Q: What surface is this 78-residue minibinder to cover on its target, subunit F of a Bacillota V-type H-transporting ATPase?

Target: MDKNKIAVVGDPSSVMIFKAVGFDVFYEQEPDQIKRRLHTLADEGYVVIYITEMAASLAADVIDEYATATFPAIIPIPAGSKSLGLGMKRVKENVEKAVGADILFKEG

Starting binder: SMKKILIEKNIIKSLKEQKADFEKRVEDAKARKEAAKGKDAKKFDKAEKEQYKYKGIVMLVDFLIMFAKAALSAEQAQ

Here is the predicted structure of the unmutated complex.
């Protein structure tokens, strides 16, 4: 049984990049497919499932089913590239607090 | 619940360790890029792409840490 096994579920354009981190990525866009995937991942012992907000909205009943379970923890991620841009601003702010300067984001 | 809080804390710790590993890969790629500078244009280009790739991965892991921290805060407020 794999400990700390993480899955990412959503549309390809939003989640494909997480393969670069080394996570298990699943491209599901239809409600029934998303719901089946969530149940399958829970049965396979995934501890954490990241899911796009769009996909989560299509499977809210299944997500509610797991809200009181210990496993899996289902964590939403913002849909769309604009939401990632806002997340980038937050990452920059956290880095600036740690080092006290905008050293990582100067002219490339 | 308390059990879900522990899971969220553990995943945040694991993600921070992964972030540190990818930060080391950024540094290693930067070193390869500098070593190839003016000597091997193909090696320089490859190392530069790897450097930017790993920097992007660090940012992605930071997003996941941020989302997990938000989930943890919500769970702790209950």
């Amino acid at each position: 049984m794999d400990k700390n096994k993480i899955a990412v579920v959503g549309d390809p354009s939003s989640v494909m990049i997480f393969k670069a981190v080394g996570f298990d990525v699943f491209y599901e866009q239809e409600p029934d497919q998303i719901k089946r995937r969530l149940h399958t991942l829970a049965d396979e012992g995934y501890v954490v499932i990241y899911i796009t907000e769009m996909a989560a909205s299509l499977a809210a009943d299944v997500i509610d089913e797991y809200a009181t379970a210990t496993f899996p923890a289902i964590i939403p991620i913002p849909a769309g590239s604009k939401s990632l841009g806002l997340g980038m601003k937050r990452v920059k702010e956290n880095v600036e607090k740690a080092v006290g300067a905008d050293i990582l984001f100067k002219e490339g | 619940s308390m059990k879900k809080i522990l899971i969220e804390k553990n995943i945040i710790k694991s993600l921070k360790e992964q972030k540190a590993d990818f930060e080391k890969r950024v540094e290693d790629a930067k070193a390869r890029k500098e070593a190839a500078k003016g000597k091997d244009a193909k090696k320089f280009d490859k190392a530069e792409k790897e450097q930017y790739k790993y920097k992007g991965i660090v940012m992605l892991v930071d997003f996941l840490i941020m989302f997990a921290k938000a989930a943890l805060s919500a769970e702790q407020a209950q």

A: A largely hydrophobic one, spanning target strands (Ile6, Val48, Tyr50, Ile75), helices (Phe18, Val21, Met88, Val91) and nearby loops. Every structure and outcome here is computed, with nothing measured in an assay.

Q: The start is the first parent sequence. What's the verdict on editing its isoleucine 7 to glutamine, isoleucine 57 to tryptophan and phenylalanine 63 to methionine?

A: The start has no reliable placement on the target, so its contacts are unknown. The verdict is unfavourable, with weaker predicted binding, and this variant's placement is uncertain too.

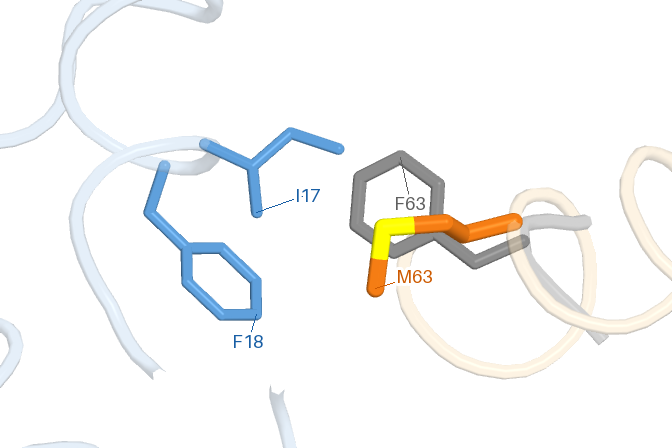
Phenylalanine 63 to methionine near target Ile17 and Phe18, with the old side chain gray, the new orange and target residues blue. Only one of the repeated predictions is pictured each time, with dashes for its possible hydrogen bonds; the discussion ignores those that don't recur across predictions.

Q: Would isoleucine 11 to tyrosine, methionine 59 to tryptophan and leucine 64 to phenylalanine give me a better binder?

A: No, a worse one is predicted. Adding aromatic bulk to both helices leaves the pose unresolved.

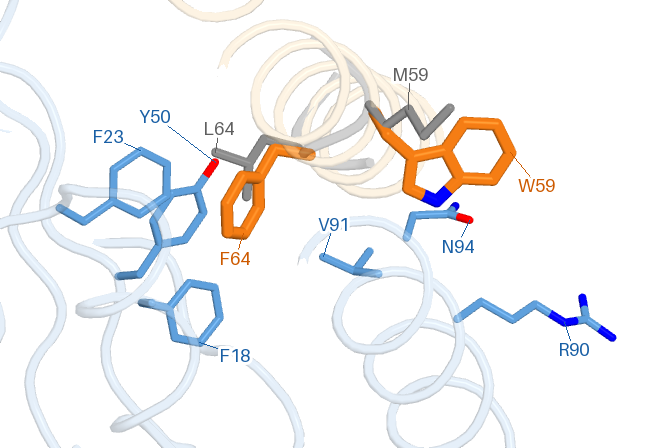
Leucine 64 to phenylalanine and methionine 59 to tryptophan, with target Phe18, Tyr50 and Val91.

Q: Are glutamine 18 to tyrosine, phenylalanine 22 to tryptophan and aspartate 62 to valine together a gain or a loss?

A: A predicted loss, with no dependable contacts to explain it.

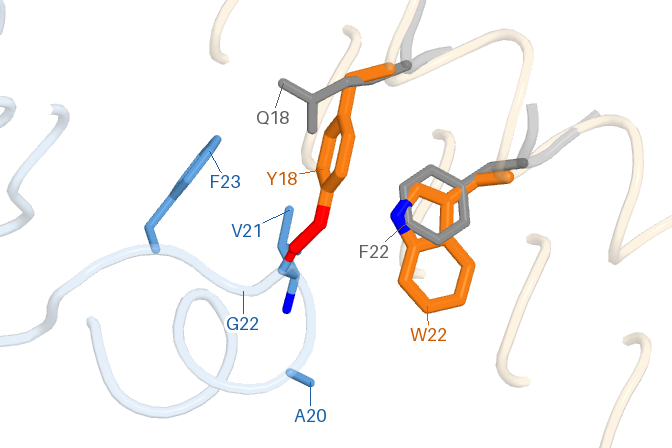
Glutamine 18 to tyrosine and phenylalanine 22 to tryptophan, with target Val21 and Phe23.

Q: Tell me whether aspartate 62 to isoleucine alone, in helix 2, gains or loses affinity.

A: It loses predicted affinity. Removing that charge doesn't settle where the binder sits.

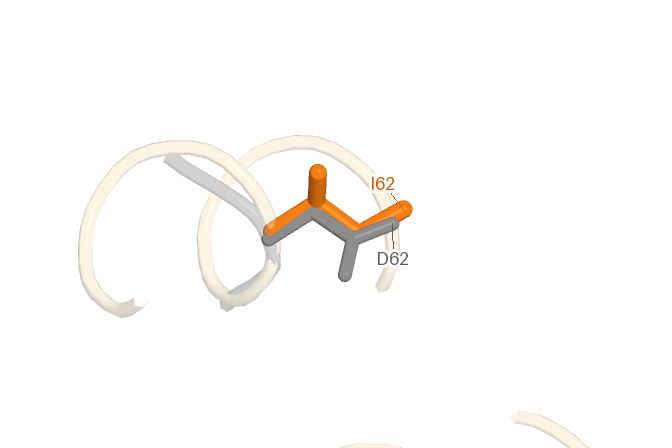
Aspartate 62 to isoleucine, with no target residue close enough to draw.

Q: Is combining lysine 4 to tyrosine, leucine 64 to methionine and alanine 68 to valine expected to enhance or reduce affinity?

A: It's expected to reduce it, though the geometry is too uncertain to say why.

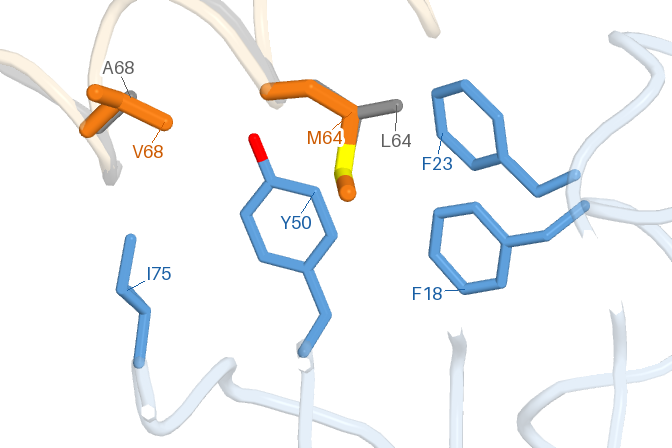
Leucine 64 to methionine and alanine 68 to valine, with target Phe18, Tyr50 and Ile75.

Q: What's the verdict on lysine 4 to tryptophan, phenylalanine 22 to methionine and leucine 64 to tyrosine?

A: Unfavourable, with weaker modelled binding and no clear interface.

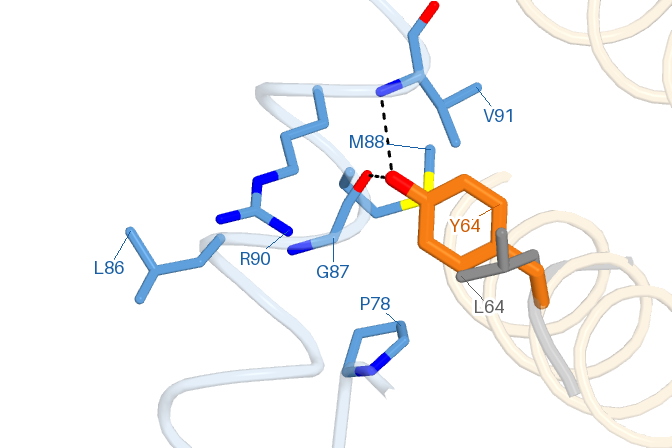
Leucine 64 to tyrosine, with target Pro78, Met88 and Val91.

Q: Would lysine 4 to phenylalanine, tyrosine 52 to phenylalanine and alanine 68 to valine make a better binder?

A: No, the prediction is worse. All three add hydrophobicity, yet no definite fit emerges.

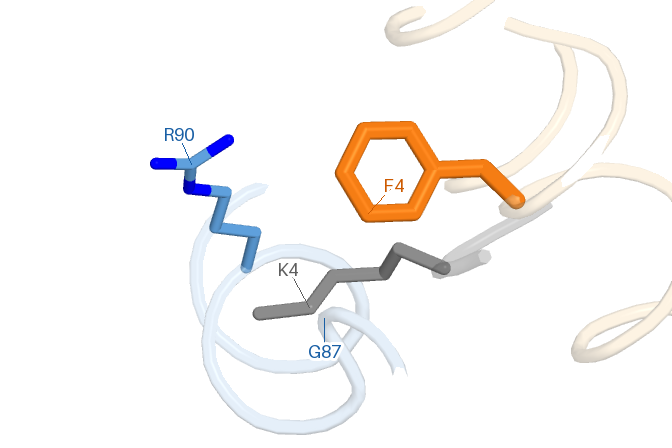
Lysine 4 to phenylalanine, with target Gly87 and Arg90.

Q: Is the variant with lysine 3 to serine, lysine 4 to threonine and isoleucine 57 to valine a gain or a loss?

A: A computed loss. These smaller side chains yield no trustworthy pose, and the start remains the parent sequence.

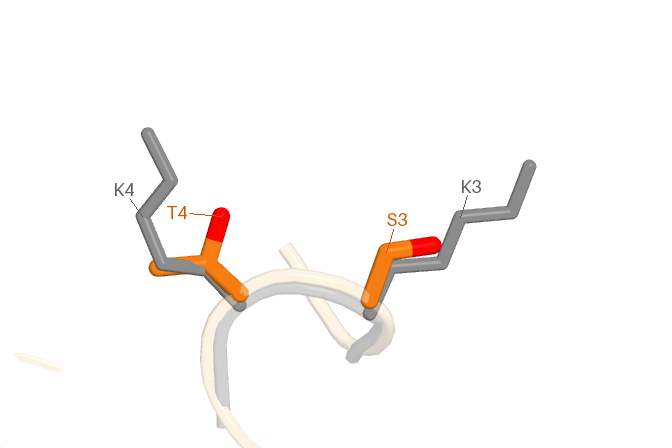
Lysine 3 to serine and lysine 4 to threonine, with no target residue close enough to draw.

Q: Does isoleucine 11 to histidine, in helix 1, gain or lose affinity?

A: Ile11 has no assignable contacts. The variant gains greatly in predicted affinity and becomes the parent sequence. The binder now has a defined pose, with His11 against target Ile6, Val48 and Tyr50, and hydrogen bonded to Tyr50. Histidine probably suits these strands by offering both a flat ring for packing and a nitrogen for bonding.

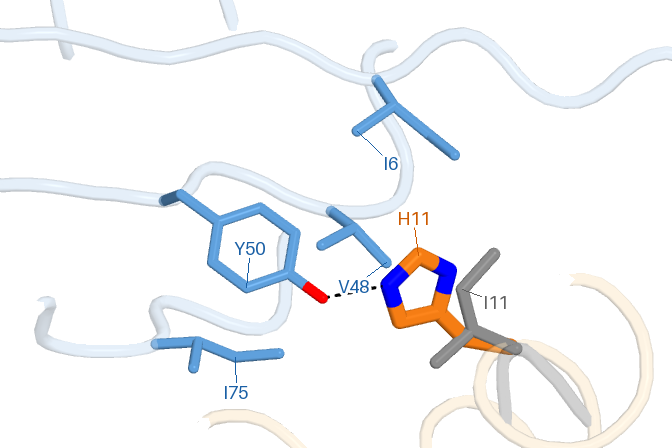
Isoleucine 11 to histidine, with target Ile6, Val48, Tyr50 and Ile75.

Q: Should histidine 11 to phenylalanine, lysine 49 to valine and leucine 60 to isoleucine enhance or reduce affinity?

A: His11 holds those strand contacts. In helix 2, Lys49 meets target Ala98, and Leu60 nestles among target Ile17, Phe18, Val21, Met88 and Val91. Affinity is expected to fall sharply, and the pose becomes uncertain. Phenylalanine cannot make histidine's hydrogen bond, and isoleucine's branching may fit the hydrophobic patch poorly, but no single edit can be blamed.

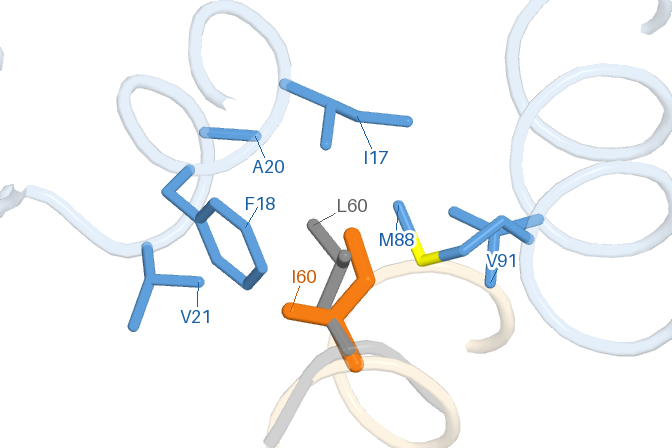
Leucine 60 to isoleucine, with target Ile17, Phe18, Val21, Met88 and Val91.

Q: What's the verdict on lysine 53 to glycine, lysine 55 to glutamate and valine 61 to lysine, all in helix 2?

A: Lys53 rests on target Ala98 and Val61 on target Val21, while Lys55 has no consistent partner. The verdict is favourable: predicted binding improves, and all three enter the parent sequence.

Gly53 grazes target Asn94, Ala98 and Ile103, Glu55 brushes Asn94, and Lys61 still meets Val21. Binder Tyr52 gains a backbone hydrogen bond to target Asn94, and binder Tyr54 and Ile7 reach target Ile103 and Val47 respectively, although binder Leu64 leaves Val21. Less bulk at 53 may let the helix settle closer, but that edit isn't isolated.

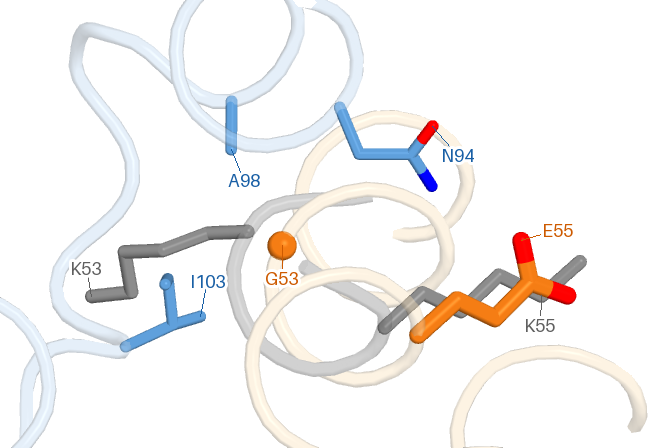
Lysine 53 to glycine and lysine 55 to glutamate, with target Asn94, Ala98 and Ile103.

Q: Would ordering glutamate 50 to aspartate give me a better binder than I have now?

A: Glu50, in helix 2, lies against target Ile103. No, the predicted binder is far worse and can't be placed reliably. The charge is unchanged, so aspartate's shorter reach or lower helix propensity may be responsible.

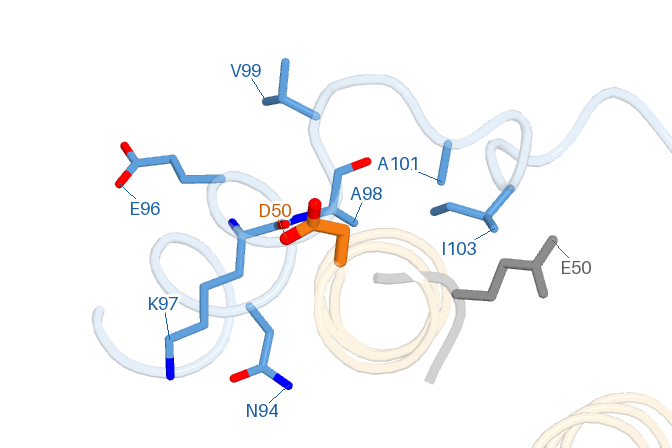
Glutamate 50 to aspartate, with target Lys97, Ala98 and Ile103.

Q: Is leucine 15 to asparagine a gain or a loss?

A: Leu15, in helix 1, only skims target Tyr50. The edit is a large predicted loss, leaving no dependable pose. So light a contact doesn't explain that; perhaps leucine supports the binder's own fold in a way polar asparagine cannot.

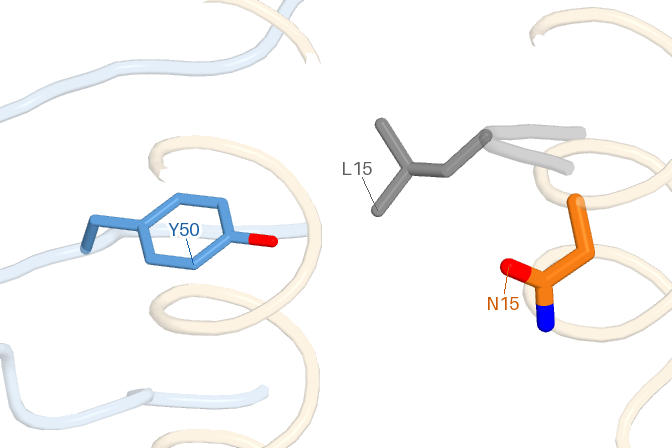
Leucine 15 to asparagine, with target Tyr50.

Q: Tell me whether phenylalanine 63 to glutamate gains or loses affinity.

A: Phe63, in helix 2, covers target Leu84, Gly87, Met88 and Val91. Neither; predicted affinity is about the same, and the parent sequence stays. Glu63 keeps Gly87 and Met88. Binder Glu55 gains a hydrogen bond to target Asn94, while binder Leu64 loses its backbone bond to target Tyr50. The ring's extra packing appears dispensable.

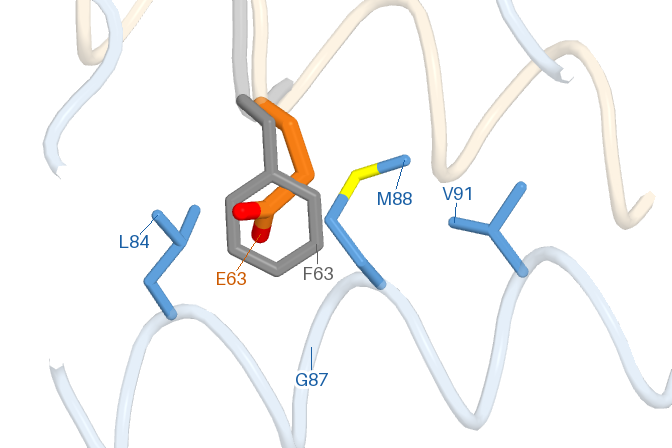
Phenylalanine 63 to glutamate, with target Leu84, Gly87, Met88 and Val91.

Q: Is phenylalanine 63 to leucine expected to be enhancing or reducing?

A: Starting from the same Phe63 contacts, it's expected to be neither, so phenylalanine stays. Leu63 touches only target Met88, which binder Leu60 no longer reaches. With both glutamate and leucine tolerated, this position probably contributes little.

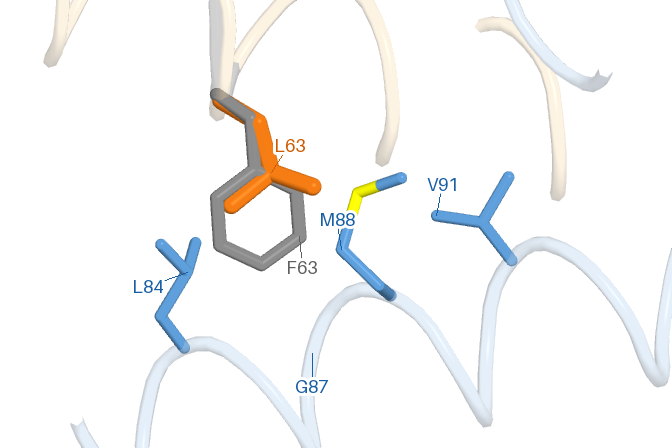
Phenylalanine 63 to leucine, with target Leu84, Gly87, Met88 and Val91.

Q: What's the verdict on glutamate 8 to leucine, phenylalanine 22 to asparagine and arginine 25 to asparagine, all in helix 1?

A: Glu8 just reaches target Ala73, Phe22 leans on target Phe105, and Arg25 forms a salt bridge with target Glu107. The verdict is favourable: modelled binding improves, and all three are kept.

Leu8 packs against target Ala73 and Ile75, Asn22 hydrogen bonds to the backbone of target Gly108, and Asn25 has no lasting contact. Binder Gln18 and Lys61 also engage Gly108, and binder Ile57 meets target Val21, while binder Lys4 loses a hydrogen bond to target Pro72. The new packing and bonds may outweigh the lost contacts, though the edits' shares can't be separated.

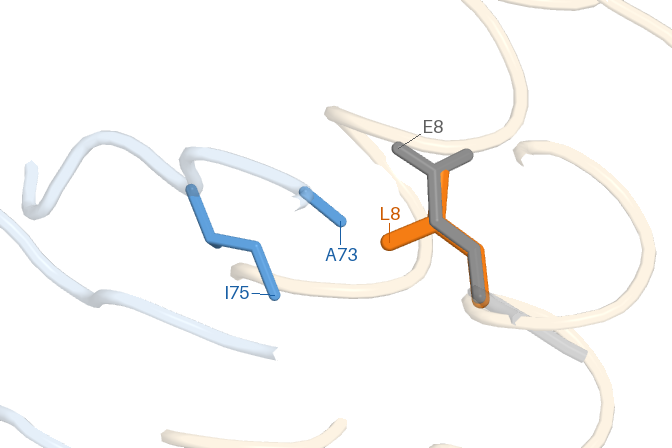
Glutamate 8 to leucine, with target Ala73 and Ile75.

Q: Which variant ranks highest overall?

A: That one, with a confidently modelled interface and predicted binding far better than the start's.

Its sequence: SMKKILILKNHIKSLKEQKADNEKNVEDAKARKEAAKGKDAKKFDKAEKEQYGYEGIVMLKDFLIMFAKAALSAEQAQ

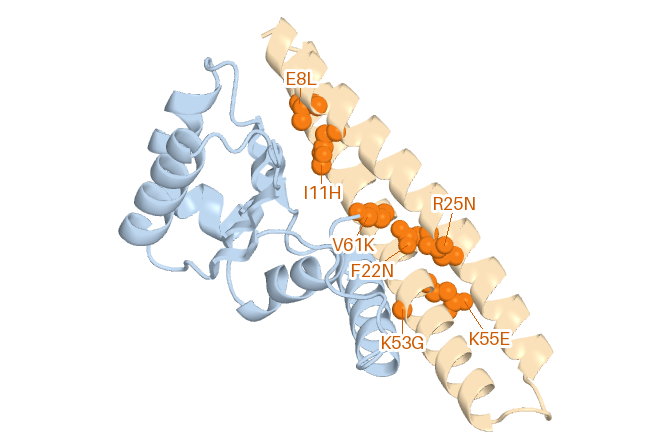
The whole complex, with the target pale blue, the binder pale orange and side chains that differ from the start as orange spheres.

Q: What does this target want from a binder?

A: Most clearly, the predictions favour histidine at binder position 11, pairing strand packing with a hydrogen bond to target Tyr50. Hydrophobic side chains carry much of the remaining modelled interface: binder Leu8 on the strands, Met59 and Leu60 on the target's helices, and Leu64 and Phe67 around target Tyr50. Binder Lys4, Asn22 and Lys61 supply polar groups for the target's backbone. Leu8, Asn22, Gly53 and Lys61 are favoured only as parts of combined edits, while position 63 is tolerant.

The predictions argue against shortening binder Glu50 to aspartate, swapping Leu15 for asparagine, or replacing His11, Lys49 and Leu60 together. Nor do they reward simply adding hydrophobic bulk to a binder that lacks a defined pose.